The target is the pyrroloquinoline quinone biosynthesis peptide chaperone PqqD from Actinomycetes.

Target sequence: MERPVLGRGVRLIYDKTRQTHVVLHPEGVLVPNRTAVSVLELCDGVTTVPGIAEALGATYAGVREEEVGAVLARLAENGVVRWT

Starting nanobody, numbered sequentially along the chain: QVQLQESGGGLVQAGGSLRLSCAASGTLLSLPIVGWYRQAPGKERELVAGIYPSGVTRYADSVKSRFTISRDNAKNTVYLQMNSLKPEDTAVYYCAAKEDVSSRELYWGQGTQVTVSS

The two are predicted to dock like this:
Amino acid sequence: MERPVLGRGVRLIYDKTRQTHVVLHPEGVLVPNRTAVSVLELCDGVTTVPGIAEALGATYAGVREEEVGAVLARLAENGVVRWT
Amino acid sequence: QVQLQESGGGLVQAGGSLRLSCAASGTLLSLPIVGWYRQAPGKERELVAGIYPSGVTRYADSVKSRFTISRDNAKNTVYLQMNSLKPEDTAVYYCAAKEDVSSRELYWGQGTQVTVSS
Repeated sequence: MERPVLGRGVRLIYDKTRQTHVVLHPEGVLVPNRTAVSVLELCDGVTTVPGIAEALGATYAGVREEEVGAVLARLAENGVVRWT
Repeated sequence: QVQLQESGGGLVQAGGSLRLSCAASGTLLSLPIVGWYRQAPGKERELVAGIYPSGVTRYADSVKSRFTISRDNAKNTVYLQMNSLKPEDTAVYYCAAKEDVSSRELYWGQGTQVTVSS
């Protein structure tokens, strides 16, 4: 099973000036949407994709593993996430 | 520097309830990930519940449906509502915080004793 982690040199932090989370990336700063923030917070290199979906499902209705996987695939494409 | 202060522990009979509080003070760059951990004598410290800046929560299987973690960001305080307590919940309860998912360092409180008598 795949276990996502933030990409090398990538940080997810709350920017008090923008009053939102930002992704600090070696190539710049990205402002993720709310869904991406929720997924990225769980990218600890230990939690599997099904585990992330389960954790999100405890808080949000209608969370499906396929949708979480699609978000992660897009984040990985941009170097924000990597697989371990 | 982040300082964490737990409160709300004590002695309670089985089936009873307690509410633990973890008040945070100091300077944070981000809203932290906060967890409640517990350690019984002779056992390893274990994660009981966690809450993320987005509001996502996670629970150990042993406490699901009985414990509820919540956060009041205005007060910089995280709570653990513990219902239907069992003698096996007896432990020192610690809150811990990390600044973000990539952080390796946890900031720990001093702990609060919870004792559940049968």

All structures and effects described here are computed predictions, assessed at the interface, and none is measured.

The first mutant combines Y52W and D100R. In the starting design, our initial reference, Y52 of CDR2 rests against the target's helical residues E41 and L42, while D100 of CDR3 forms a salt bridge with the target's R11. Predicted binding after these substitutions is far weaker, and no reliable complex emerges. The larger indole may not fit against the helix, and an arginine at 100 would face another positive charge. Either could be responsible, and neither is kept.

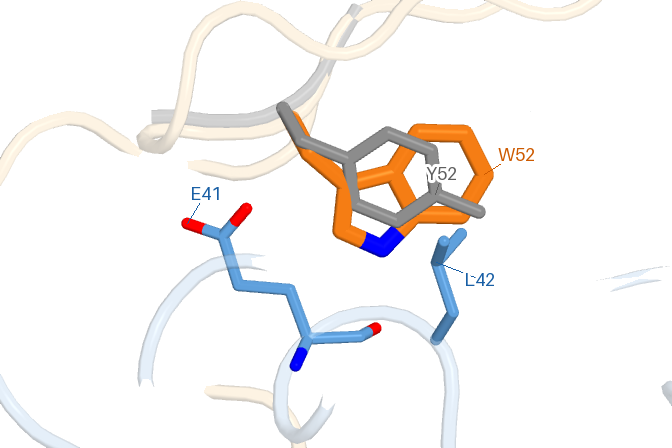
Y52W beside target E41 and L42, with the old side chain gray, the new one orange and target residues blue. Dashes in these pictures mark polar contacts in a single prediction; the text follows the consensus of the predictions, so the two can differ.

L29Y and I33L both lie in CDR1, where L29 grazes the target's Y14 and K16, and I33 grazes its E41. After the pair, the predicted affinity is lower. Y29 does pack against target Y14, and the binder's P53 and V101 pick up target H21 and L12. But the hydrogen bonds from binder S30 to the target's Y14 backbone and from the binder's T57 backbone to target T59 disappear, as does the contact of V101 with target D44. The binder seems to shift, giving up more than it gains.

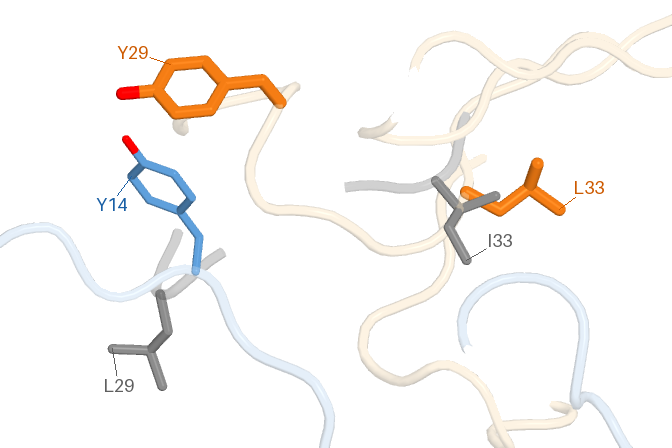
L29Y and I33L, with target Y14.

Y52F and G55D remove the hydroxyl from the ring lying on target E41 and L42, and add a carboxylate where glycine just brushes target T59. Binding-wise, this variant is predicted to be severely impaired, with no trustworthy placement on the target. The hydroxyl may matter, or the CDR2 turn may prefer glycine's flexibility to an acid in the neighborhood of target E41. The starting design remains the reference.

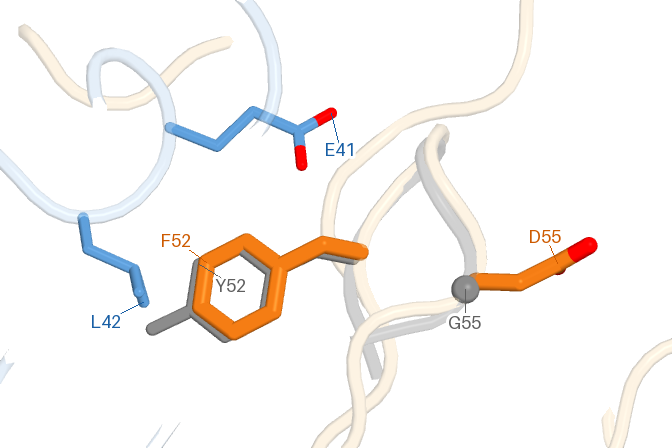
Y52F and G55D, with target E41 and L42.

Next come T57R in CDR2 and L106T in CDR3. T57 hydrogen-bonds through its backbone to target T59, and L106 has no consistent contact. Should both be made, recognition of the target is expected to improve. R57 keeps the bond, as a main-chain interaction allows, and T106 stays clear of the target. The only new feature is a nominally unfavorable approach of framework D61 to target E54, so the contacts do not explain the gain. This mutant becomes the reference.

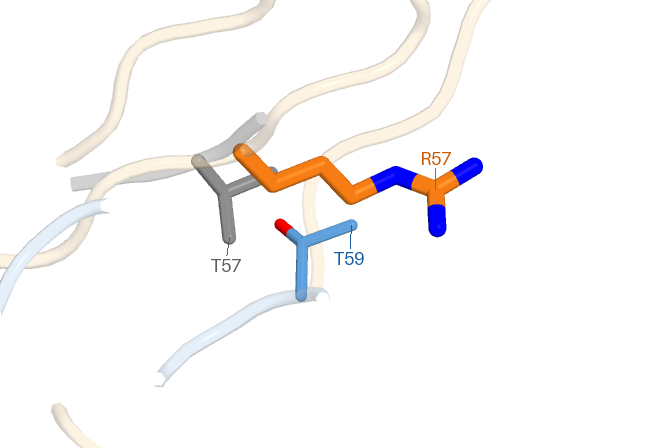
T57R, with target T59.

S54N and R58H alter CDR2. S54 hydrogen-bonds to target E41 through both backbone and side chain, and R58, in the current reference, bonds to target T47 and lies against A55. Computed affinity following these substitutions decreases sharply, and the binder finds no dependable pose. Asparagine may be too long to reproduce serine's grip on the carboxylate, and histidine lacks arginine's reach and permanent charge. Both are discarded.

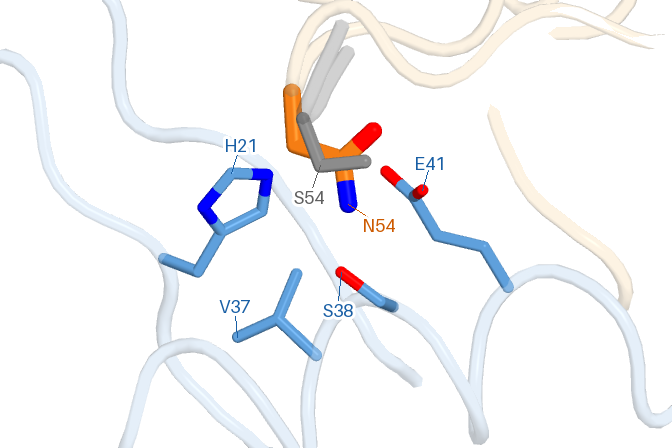
S54N, with target H21, V37, S38 and E41.

L31I changes a CDR1 residue with no stable target contact, and its partner D100W replaces the aspartate paired with target R11. Binding after the two is predicted to be much weaker, with no convincing complex. Burying a bulky indole against the target's strand around L12 could be difficult, although a β-branched residue at 31 might also disturb CDR1.

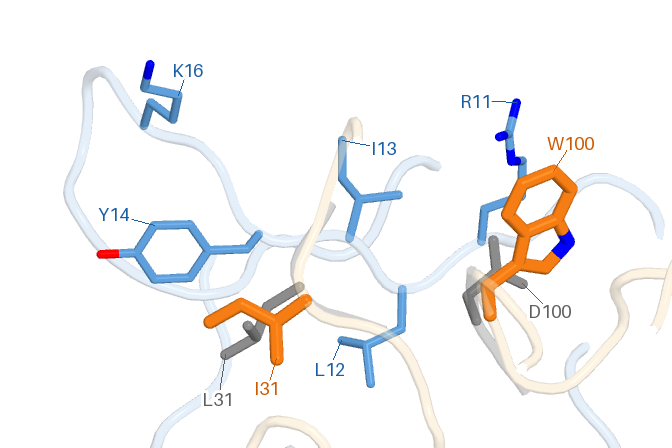
D100W and L31I, with target R11, L12, I13, Y14 and K16.

D100W is then paired with Y52E, so both the salt bridge to target R11 and the ring on target E41 and L42 are replaced. After this pair, the modelled affinity is far lower, and again the pose is undefined. Glutamate at 52 would give up aromatic packing and bring like charge up to target E41. Tryptophan at 100 is common to this mutant and the previous one, which makes it suspect without isolating it.

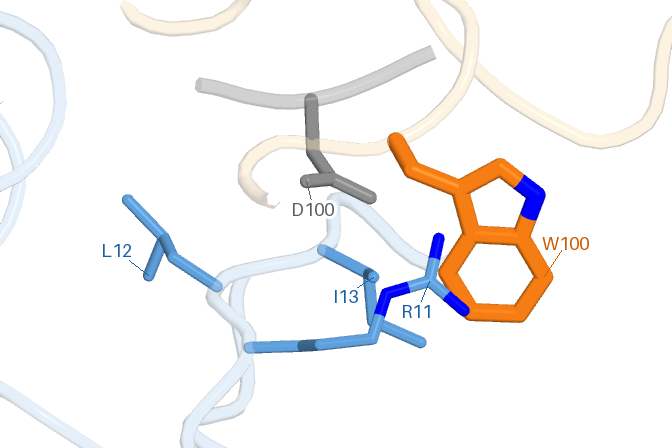
D100W, with target R11, L12 and I13.

The following mutant carries L28I and G55F. L28 has no persistent target contact in this reference, and G55 only skims target T59. Binding-wise, the variant is impaired in the prediction. I28 makes no lasting contact, and F55, for all its size, still only skims T59. Even the separation of binder D61 from target E54 brings no net benefit. The contacts offer little explanation, though losing glycine could strain the CDR2 turn. The reference stands.

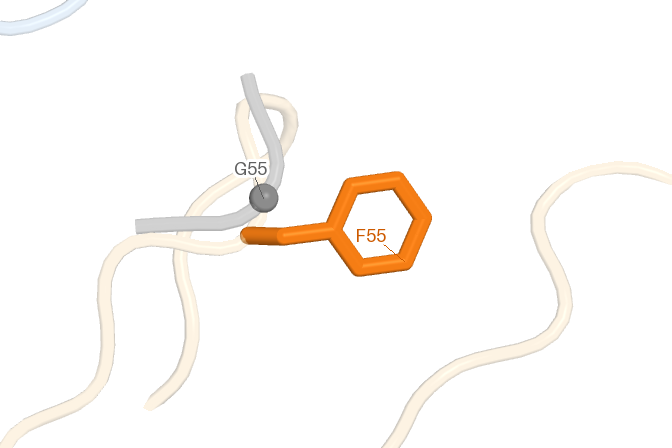
G55F, with no target residue near enough to be drawn.

P32W replaces a CDR1 proline that makes no steady contact, while D100N turns the partner of target R11 into its neutral amide. Should these be made, predicted recognition will improve. W32 forms no regular contact either, and N100 loses the salt bridge and lightly touches target L12. That ion pair is evidently dispensable here, perhaps because an exposed salt bridge scarcely repays the cost of desolvation. W32 might instead help by supporting the loops, and the credit cannot be divided. Both substitutions enter the reference.

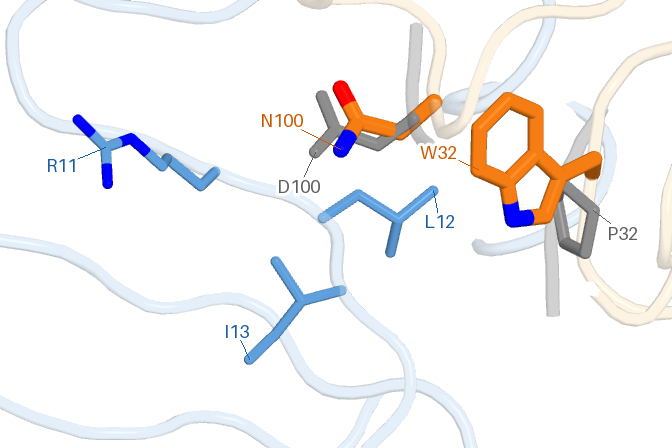
D100N and P32W, with target R11, L12 and I13.

S30R in CDR1 comes with R104P in CDR3. S30 no longer holds the target as it did at the start, and R104 is also free of stable contacts. Predicted affinity following the pair, relative to the reference, is roughly maintained. Neither new residue engages the target, consistent with tolerant positions or with effects that cancel. The reference is unchanged.

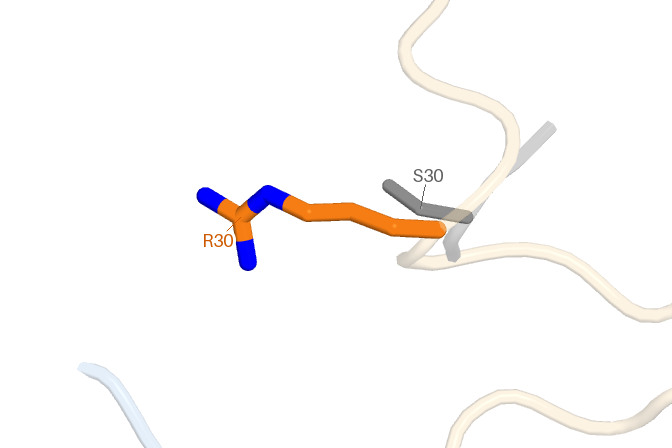
S30R, with no target residue near enough to be drawn.

R58D reverses the charge of the side chain touching target T47 and A55, and S102N enlarges a CDR3 residue that brushes target L6 and V10. Binding after these substitutions is computed to be far weaker, without a credible pose. Aspartate is probably too short to reach T47 and could be repelled by the target's nearby D44, though a contribution from N102 cannot be excluded.

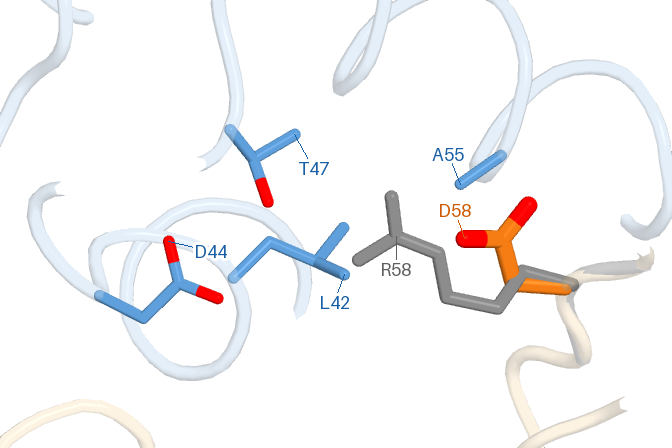
R58D, with target L42, D44, T47 and A55.

S30R returns, now with E105R in CDR3, and neither original residue has a consistent target contact. After these changes, the predicted affinity is higher. Neither arginine settles on the target, so direct contacts do not account for it. Extra positive charge may suit a site containing target E41, D44 and E54. The comparison with the earlier S30R mutant points toward E105R, but R104P could have masked a benefit there. Both arginines are carried into the new reference.

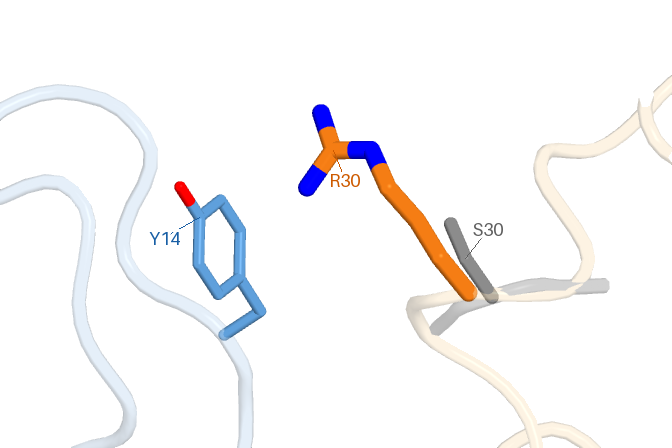
S30R, with target Y14.

S54R and R58W replace the serine bonded to target E41 and the arginine spanning target T47 and A55. Binding-wise, this variant is predicted to be heavily impaired, and it cannot be placed with confidence. An arginine near a glutamate looks attractive, but serine's close approach probably leaves no room for one. The rigid indole at 58 is also an unlikely stand-in for a flexible, charged donor.

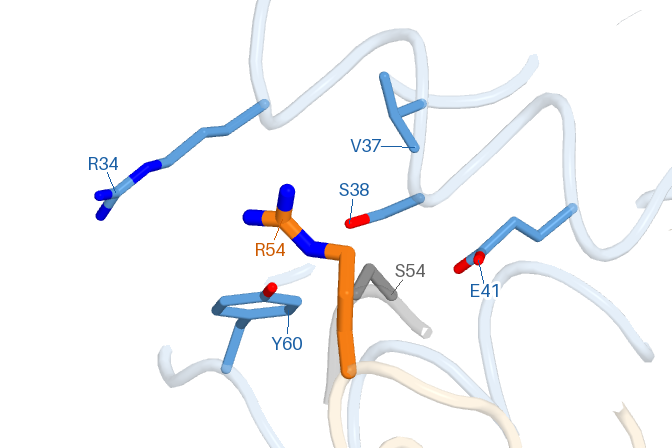
S54R, with target R34, V37, S38, E41 and Y60.

S54L accompanies V56W, altering both the hydrogen-bonding partner of target E41 and the valine nestled against target L56 and Y60. Should both be made, recognition is expected to deteriorate greatly, and no well-defined complex is obtained. Leucine cannot replace the hydroxyl's bond, and tryptophan may overfill the space valine occupies. Every larger residue tried at 54 coincides with loss of the pose, although always alongside another CDR2 substitution.

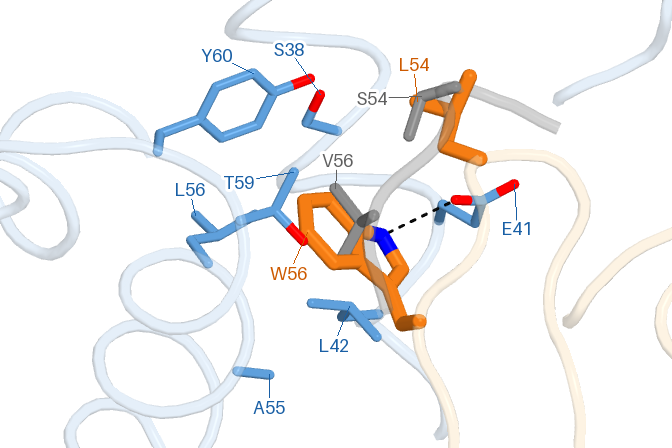
V56W and S54L, with target S38, E41, L42, A55, L56, T59 and Y60.

L31Y and S102T enlarge residues at the edge of the site. L31 by now packs on target Y14, while S102 makes glancing contact with target L6. Modelled affinity following these substitutions decreases against the reference. Y31 reaches target K16 as well as Y14, and T102 sits more firmly on L6. The added contacts do not explain the decline, though accommodating more bulk may cost something in loop geometry. Neither is retained.

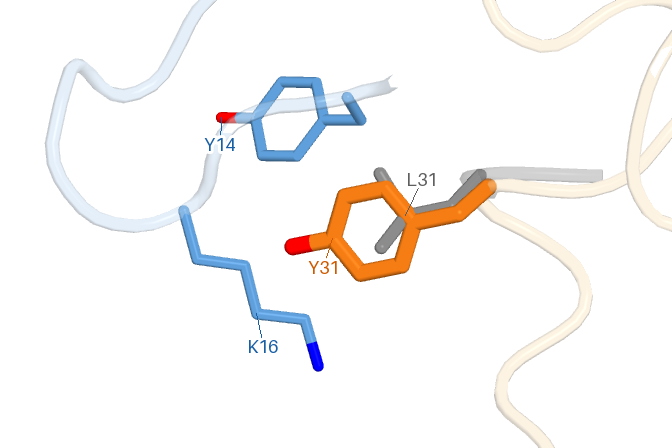
L31Y, with target Y14 and K16.

R58K and N100T are conservative changes to the arginine on target T47 and A55 and the asparagine grazing target L12. Predicted binding after the pair is weaker. K58 preserves arginine's contacts, and T100 bonds to the target's L12 backbone and packs on L12 and I13. Binder V56, V101 and S102 also gain target A55, L12 and R11, respectively, but the R57 backbone lets go of target T59. A shift toward the CDR3 side may come at the expense of CDR2. Still, lysine is the only replacement tried at 58 with which the pose survives, suggesting that length and positive charge matter there.

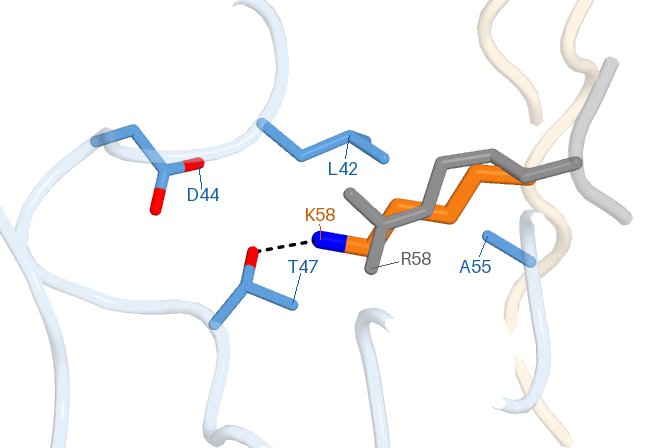
R58K, with target L42, D44, T47 and A55.

The best design overall therefore carries S30R, P32W, T57R, D100N, E105R and L106T. It has a confidently modelled interface and is predicted to bind far better than the starting nanobody.

Final sequence: QVQLQESGGGLVQAGGSLRLSCAASGTLLRLWIVGWYRQAPGKERELVAGIYPSGVRRYADSVKSRFTISRDNAKNTVYLQMNSLKPEDTAVYYCAAKENVSSRRTYWGQGTQVTVSS

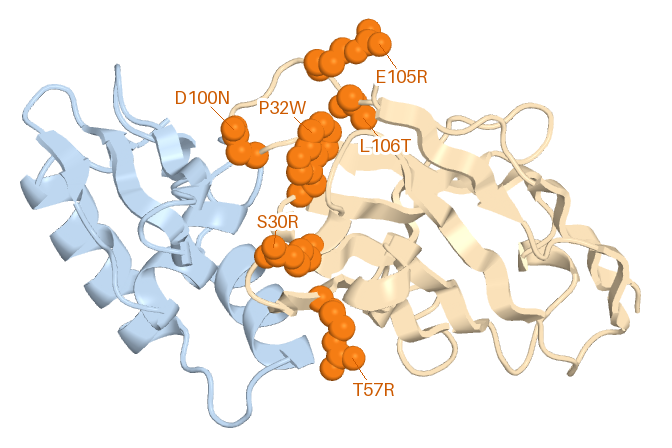
The final complex, with the target pale blue, the binder pale orange and side chains that differ from the start shown as orange spheres.

For this target, the predictions favor an intact CDR2 core: tyrosine at 52 on target E41 and L42, a small hydrogen-bonding serine at 54 for E41, glycine at 55, and a compact hydrophobe at 56 against target L56 and Y60. The backbone at 57 should keep its bond to target T59, and 58 suits a long, basic side chain, preferably arginine, reaching target T47 and A55. Around this core, binder P53 meets target H21, L31 meets Y14, V101 lies against target L6, E41, C43 and D44, and framework K64 pairs with target E54.

The predicted gains come with a small, neutral amide at 100 and with peripheral changes that add positive charge, although no substitution is tested alone. Acids in CDR2, extra bulk at 52 through 56, and large residues at 100 are best avoided, as are extra contacts at the rim that come at the cost of the backbone bond to target T59.